The target was a response regulator transcription factor from a Flavobacteriales bacterium.

Target sequence: MPAILNAEQSMVYCVIIEDQPAAAEVIQHILDKNFTDLKVAGIARNSEEGVKLIRSKSPDLVLTDVELPGGSGFDVLNMTSDQFY

Starting nanobody, numbered sequentially rather than by an antibody scheme: QVQLQESGGGLVQTGGSLRLSCKASGRFHNLLDMAWSRQAPGKQREFVASIDWSDSDTYYSGSVKGRFTVSRDNAKETVYLQMNDLKPEDSAVYYCAAVEDLFFPGSPFIQIYWGRGTQVTVSS

In silico complex, binder last:
């Protein structure tokens, strides 16, 4: 379970799924505040791209917008849950 | 689903004050942060202020520190932004954001919600 990420000394790899590039600074601030030693492994701009990126990068953490082109954050979770649970 | 609703925007003169509020409709599973951002025409959306929901620690961008105060309602998922000594460069659409663990605390999935924005216009 990656739930212990803030207590670990190892790097946390995160995938971001956000269709608005203007939101990137705000998202980065939130990630930096909540996690130490975090690296963004990639940014996807829709649900389909997000699923592919999660499968290829095997991140510890996914930050997703609730509403995405082509689906929702729930769709991404459902299609990638086997990589986390 | 949770929706965020900003209010309190409007037209104000330089040196004036406004108080924004952002109310969540519904309940979060595990709220981590609520935050304010803003976007002026032709510029990227920038971070303004945030409040950590676990300990109420606050964070500010350098451009607003000392003039703006973020606060929360202890009983509700509501955040406020008190904006004092407003300047024309503060004119923007102000957006509320909320970030939570999806489903359970410590989930590998974090979800961000964006409000629809409220316009603040500071005249000379």
């Amino acid at each position: 379970m990656p739930a212990i990420l803030n207590a670990e000394q190892s790097m946390v790899y995160c995938v971001i799924i956000e269709d608005q590039p203007a939101a990137a600074e705000v998202i980065q601030h939130i990630l930096d505040k909540n996690f130490t030693d975090l690296k963004v492994a990639g940014i996807a701009r829709n649900s389909e791209e997000g699923v592919k990126l999660i499968r290829s990068k095997s991140p510890d953490l996914v930050l997703t917008d609730v509403e995405l082109p082509g689906g929702s954050g729930f769709d991404v979770l459902n299609m990638t849950s086997d990589q986390f649970y | 689903q949770v929706q965020l609703q900003e209010s309190g925007g409007g037209l104000v003169q330089t040196g004036g004050s406004l108080r924004l509020s952002c109310k969540a409709s519904g309940r979060f599973h595990n709220l981590l942060d609520m935050a304010w951002s803003r976007q002026a025409p032709g510029k990227q959306r920038e971070f303004v202020a945030s409040i950590d929901w676990s300990d109420s620690d606050t964070y500010y961008s350098g451009s607003v520190k000392g003039r703006f105060t973020v606060s929360r309602d202890n009983a509700k998922e509501t955040v406020y932004l008190q904006m004092n000594d407003l300047k024309p460069e503060d004119s923007a659409v102000y957006y509320c954001a909320a970030v939570e663990d999806l489903f359970f605390p410590g989930s590998p999935f974090i979800q961000i919600y964006w409000g629809r924005g409220t316009q603040v216009t500071v005249s000379s």

All structures and binding changes described here were predicted computationally, and none was measured.

## Variant 1

In the binder's CDR3, Phe103 was changed to Asp and Ile110 to Gly. Phe103 had touched target Phe74 and Leu77, and Ile110 target Phe35, Leu61 and Leu63. The variant was predicted to bind worse than the starting design and was discarded. Both side-chain interactions vanished although Gly110 kept its backbone hydrogen bonds, suggesting that backbone pairing needed hydrophobic support.

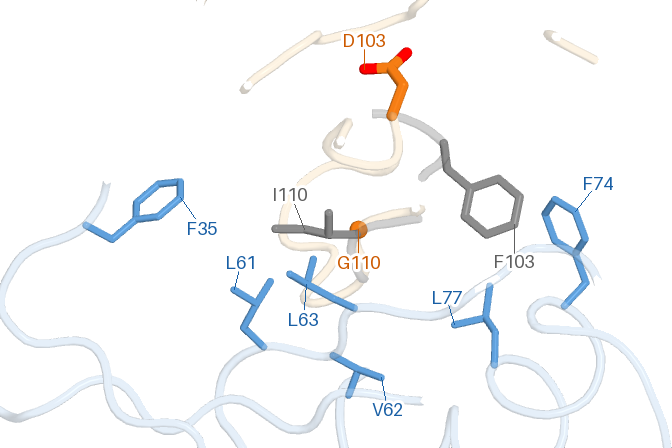
Phe103 to Asp and Ile110 to Gly (old side chains gray, new orange), with target Phe35, Leu63 and Phe74 in blue. Each close-up shows one of several predicted models, with close polar atoms joined by dashes; the text goes by what most predictions agree on, which may be fewer bonds.

## Variant 2

Two CDR3 neighbours were replaced: Phe109, against target Val62, Leu77 and Phe84, to Trp, and Ile110, against target Phe35, Leu61 and Leu63, to Leu. Predicted binding improved, and both were kept. Trp109 additionally reached target Ile54 and Val76, while Leu110 preserved the existing contacts. Either the larger ring or leucine's different shape may have improved the fit.

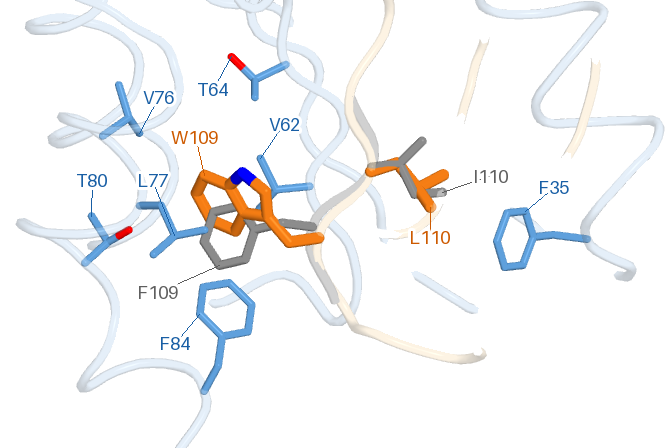
Phe109 to Trp and Ile110 to Leu, near target Phe35, Val62 and Val76.

## Variant 3

Phe103, on target Leu77, was changed to Ile, and Leu110, on target Phe35, Leu61 and Leu63, to Val. The pair was predicted to be very harmful and was rejected. No reliable complex emerged, so contacts could not explain the loss.

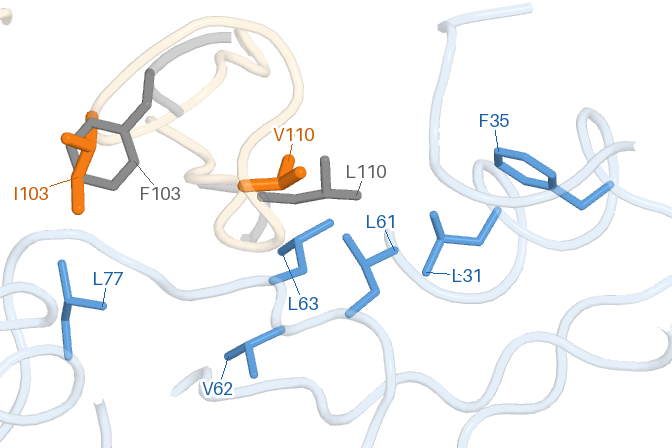
Phe103 to Ile and Leu110 to Val, with target Phe35, Leu63 and Leu77.

## Variant 4

The CDR3 replacements were Pro108 to Leu and Ile112 to Leu. Pro108 had rested on target Phe84, and Ile112 on target Ile27, Leu63 and Asp65. Predicted to bind far more tightly, this became the best design so far. Leu108 kept only its backbone bond to target Val62, while Leu112 retained target Ile27 and Leu63 and added a backbone bond to Val66. The loop may have paired better with the target strand, through either replacement.

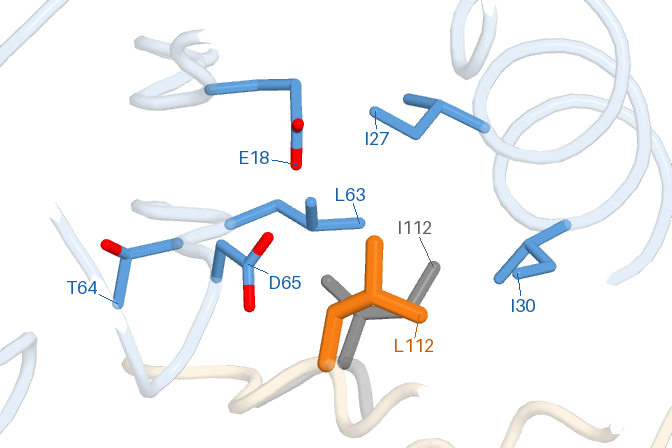
Ile112 to Leu, beside target Ile27, Leu63 and Asp65.

## Variant 5

Asp33 in CDR1, which formed a salt bridge with target Lys33 and a hydrogen bond with Asn34, was changed to Ser. Ser107 in CDR3, grazing target Asp60 and Leu61, went to Gly. Predicted binding was reduced, and neither was kept. Both new residues made only marginal contact. Losing the salt bridge was a plausible cause, even though binder Asp57 formed another with the same lysine.

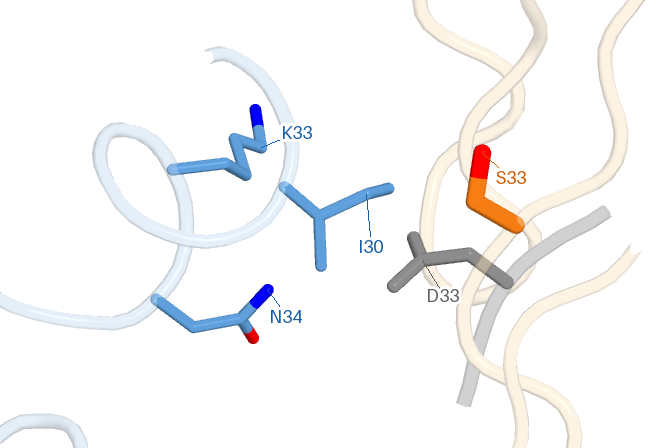
Asp33 to Ser, with target Ile30, Lys33 and Asn34.

## Variant 6

Ser107 was changed to Arg and Gln111 to Leu. The serine had only brushed target Asp60 and Leu61, and the glutamine target Thr64, Val66, Gly73 and Phe74. The variant was predicted to bind better and became the best design so far. Arg107 hydrogen-bonded to the backbone of target Pro59 and lay against Asp60, while Leu111 settled on target Phe74. Firmer contact at either position could account for the gain.

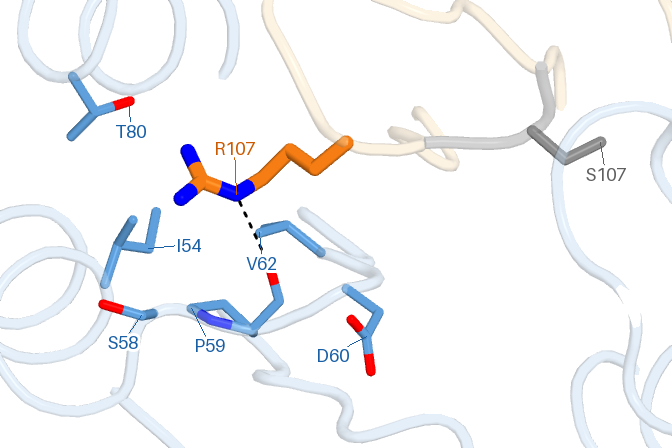
Ser107 to Arg near target Pro59 and Asp60, with the old binder overlaid on the new pose.

## Variant 7

Phe104, a CDR3 residue covering target Leu77, Ser81 and Gln83 to Tyr85, was changed to Trp, and Arg107, bonded to target Pro59, to Lys. Predicted binding was essentially unchanged, so neither was adopted. Trp104 added hydrogen bonds to target Ser81 and Gln83, while Lys107 touched target Pro59 and Val62 without arginine's bond. These effects may have been small or offsetting.

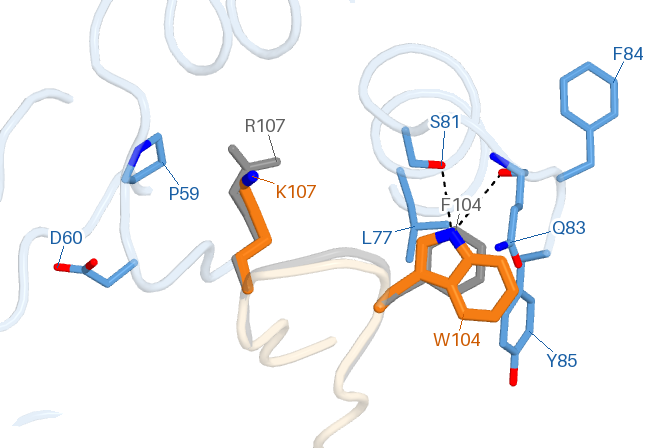
Phe104 to Trp and Arg107 to Lys, with target Pro59, Ser81 and Gln83.

## Variant 8

Phe104, on the patch around target Leu77, was changed to Val, and Trp109, against target Ile54, Val62, Thr64, Val76 and Leu77, to Phe. The pair was predicted to be harmless but was not retained. Val104 still reached target Leu77 and Ser81, and Phe109 target Ile54, Val62 and Leu77. The extra reach of the larger residues appeared dispensable.

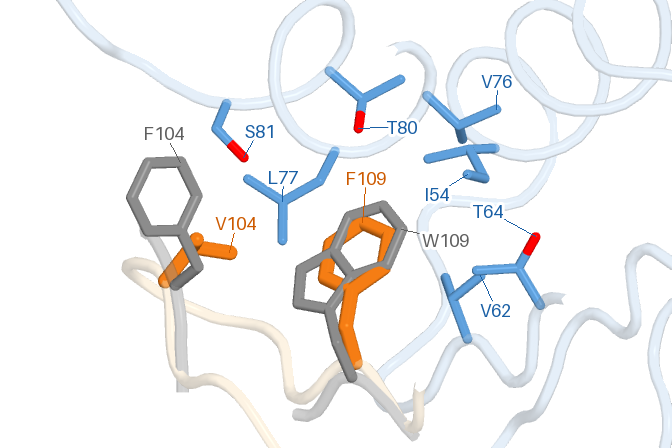
Phe104 to Val and Trp109 to Phe, near target Ile54, Val62 and Leu77.

## Variant 9

Arg107 to Gly was combined with Leu112 to Ile. The arginine had engaged target Pro59 and Asp60, and the leucine target Ile27 and Asp65. This variant was predicted to bind more weakly and was dropped. Gly107 made almost no contact, whereas Ile112 kept both backbone bonds and touched target Ile27 and Leu63. Glycine's flexibility and lost contacts, or isoleucine's branching near the backbone, may have been responsible.

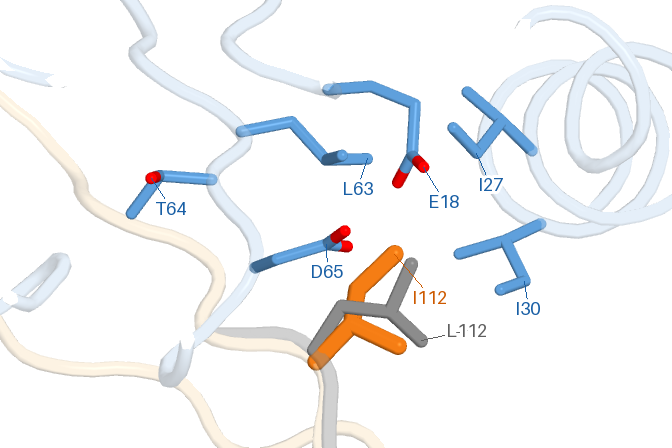
Leu112 to Ile, beside target Ile27, Leu63 and Thr64.

## Variant 10

Ser50 in CDR2, hydrogen-bonded to target His29, was changed to Arg, as was Pro105 in CDR3, next to target Gln83. Predicted binding fell, and both were discarded. Arg50 lay against target His29 and Lys33 without the hydrogen bond, and Arg105 met target Ser81. Binder Asp33 lost its salt bridge, suggesting that added positive charge near target Lys33 was disruptive.

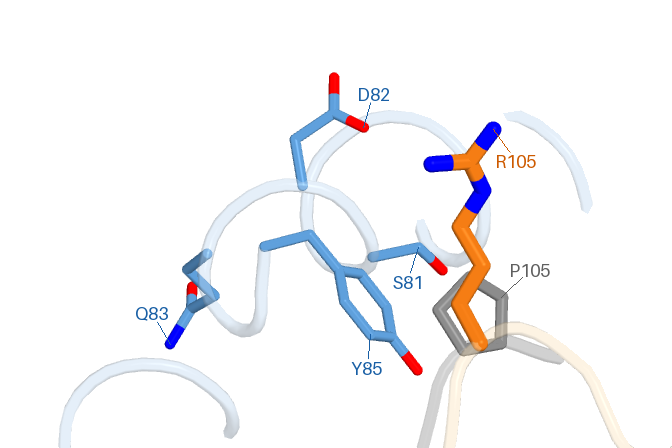
Pro105 to Arg, near target Ser81 and Gln83.

## Variant 11

Asp101, a CDR3 residue with no stable target contact, was changed to Glu, and Leu112, on target Ile27 and Asp65, to Tyr. The combination was predicted to be harmful and was set aside. Glu101 grazed target Pro2, while Tyr112 made broader contact, including a hydrogen bond to target Glu18. The new contacts did not explain the decline, although the ring may have been too bulky.

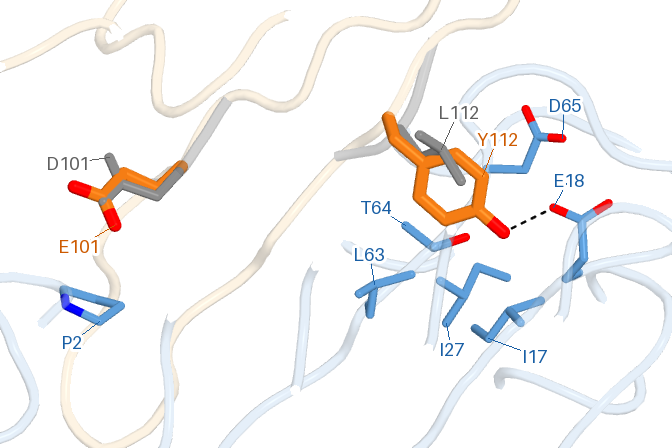
Asp101 to Glu and Leu112 to Tyr, with target Pro2, Glu18 and Ile27.

## Variant 12

Arg107, against target Pro59 and Asp60, was changed to Thr, and Leu111, on target Phe74, to Ile. Predicted binding held about level, leaving the best design so far in place. Thr107 made only glancing contact, while Ile111 touched target Val66 and Phe74. Arginine's hydrogen bond therefore seemed inessential.

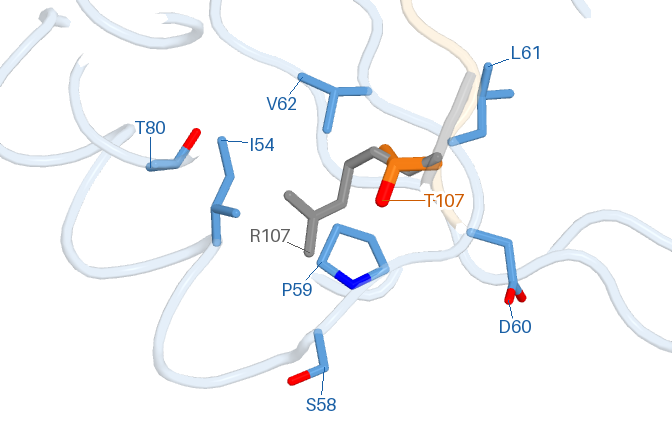
Arg107 to Thr, beside target Pro59 and Asp60.

## Variant 13

Phe103, now resting on target Ile4, was changed to Leu, and Phe104, spanning target Leu77 and the loop beyond it, to Tyr. The variant was predicted to bind about equally well and was not kept. Leu103 stayed on target Ile4, while Tyr104 retained only target Leu77 and Ser81, implying that the remaining loop contacts mattered little.

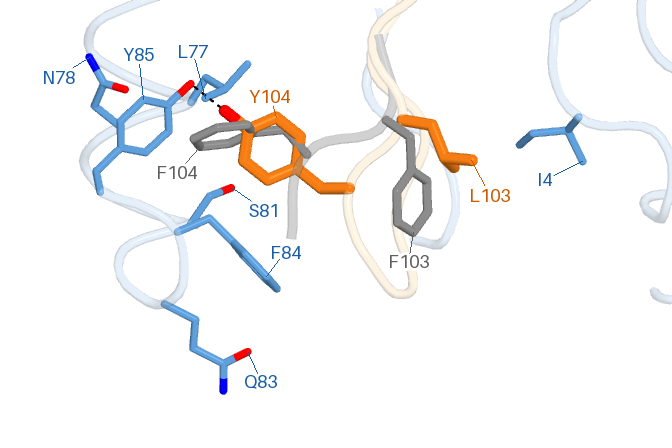
Phe103 to Leu and Phe104 to Tyr, with target Ile4, Leu77 and Ser81.

## Variant 14

Asp33, paired with target Lys33, was changed to Val, and Trp109, in the hydrophobic patch around target Val62, to Phe. Binding was predicted to be weaker, and the variant was rejected. Val33 merely brushed target Ile30, and Phe109 kept only target Val62 and Leu77. Because variant 8 had tolerated Phe109, the missing salt bridge was the likelier cause.

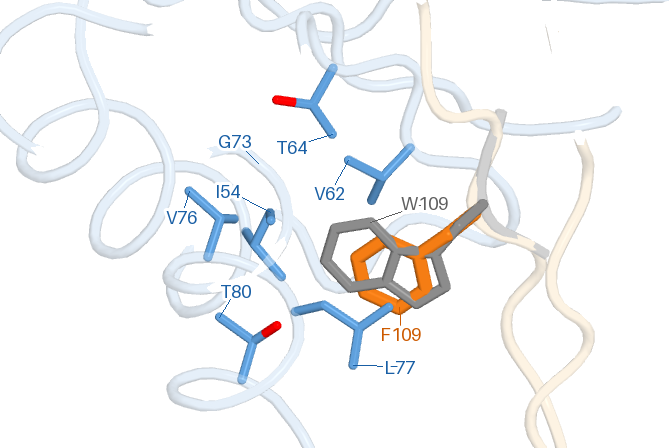
Trp109 to Phe, among target Ile54, Val62 and Leu77.

## Variant 15

Phe103, on target Ile4, was changed to Val, and Phe104, on target Leu77 and the adjoining loop, to Ala. These replacements were predicted to be harmless but were not carried forward. Val103 retained target Ile4, and Ala104 touched only target Tyr85. Neither ring appeared necessary, perhaps partly because binder Leu102 took up contact with target Leu77.

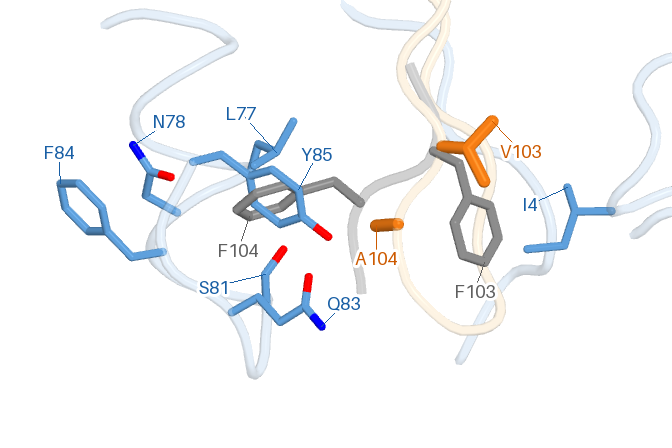
Phe103 to Val and Phe104 to Ala, near target Ile4, Leu77 and Tyr85.

## Variant 16

Phe104, lying across target Leu77 and the terminal loop, was changed to Trp, and CDR3 Tyr113, on target Val66, to Phe. Predicted binding stayed much the same, and neither was adopted. Trp104 bonded to the backbone of target Gln83, and Phe113 remained on target Val66. Neither the new bond nor the lost hydroxyl seemed important.

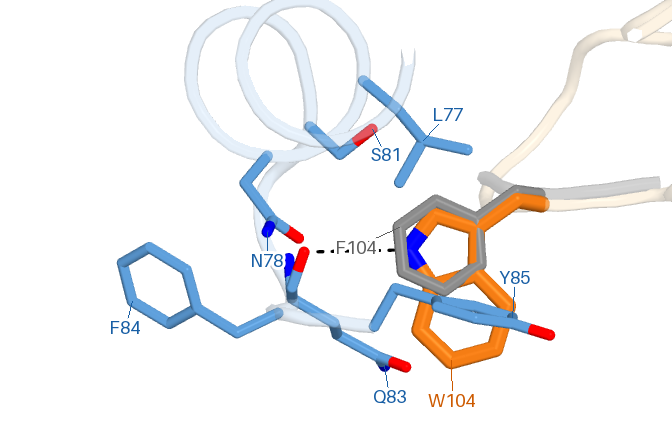
Phe104 to Trp, with target Leu77, Gln83 and Phe84.

## Variant 17

Phe103, touching target Ile4, was changed to Tyr, and Leu112, touching target Ile27 and Asp65, to Met. The pair was predicted to be neutral and was not retained. Tyr103 shifted to target Pro2, and Met112 to target Leu63 with both backbone bonds intact. Flexible methionine could apparently stand in for leucine.

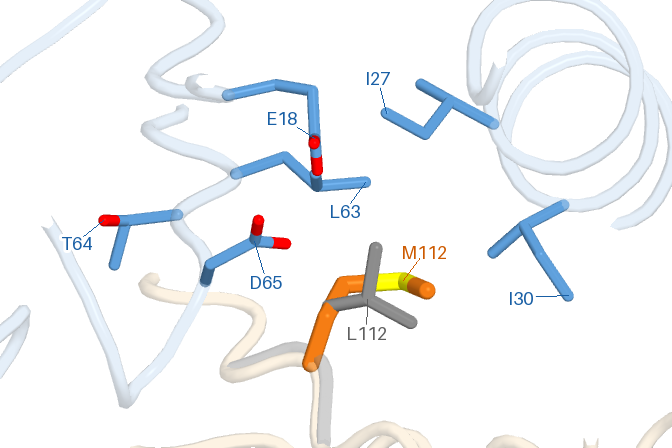
Leu112 to Met, beside target Ile27 and Leu63.

## Variant 18

Leu32 in CDR1, against target Asn34, was changed to Pro, and Arg107, against target Pro59 and Asp60, to Tyr. The variant was predicted to bind far worse and was discarded. Pro32 had no lasting contact, and Tyr107 turned toward target Ile54 and Phe84. Proline may have distorted CDR1, or tyrosine may have displaced part of CDR3.

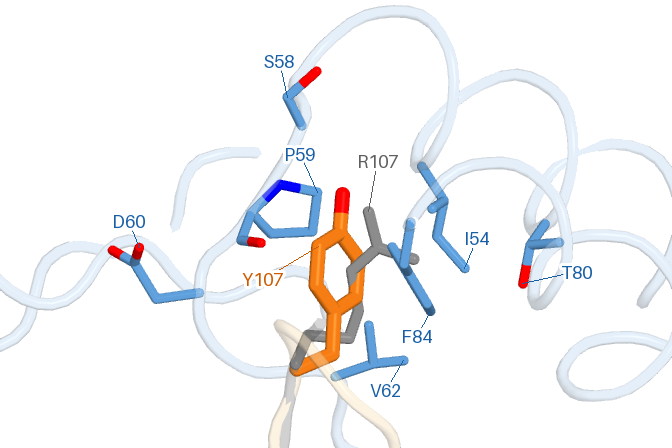
Arg107 to Tyr, with target Ile54, Pro59 and Phe84.

## What the predictions favored

Variant 6 was the best overall and was predicted to bind far better than the starting design. It carried Ser107 to Arg, Pro108 to Leu, Phe109 to Trp, Ile110 to Leu, Gln111 to Leu and Ile112 to Leu.

Final sequence: QVQLQESGGGLVQTGGSLRLSCKASGRFHNLLDMAWSRQAPGKQREFVASIDWSDSDTYYSGSVKGRFTVSRDNAKETVYLQMNDLKPEDSAVYYCAAVEDLFFPGRLWLLLYWGRGTQVTVSS

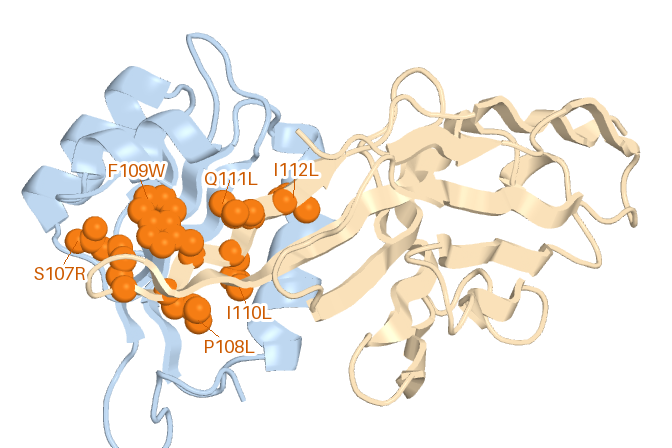
The final complex, with the target pale blue, the binder pale orange and the replaced side chains as orange spheres.

The predictions favored a hydrophobic stretch at binder positions 108 to 112, paired through its backbone with target Asp60, Val62, Thr64 and Val66. Leucine suited 108 and 110, which both contacted target Phe35 and Leu61 in the final complex. Position 109 accepted Trp or Phe, 111 Leu or Ile, and 112 Leu or Met. Arg, Lys or Thr served at 107, and positions 103 and 104 tolerated varied uncharged residues.

Outside CDR3, the predictions favored keeping binder Asp33 opposite target Lys33 and the small, polar Ser50 opposite target His29. Because replacements came in pairs, individual penalties remained uncertain. With that caveat, the predictions argued against Pro at 32, Ser or Val at 33, Arg at 50, Gly or Tyr at 107, Gly or Val at 110, and Ile or Tyr at 112.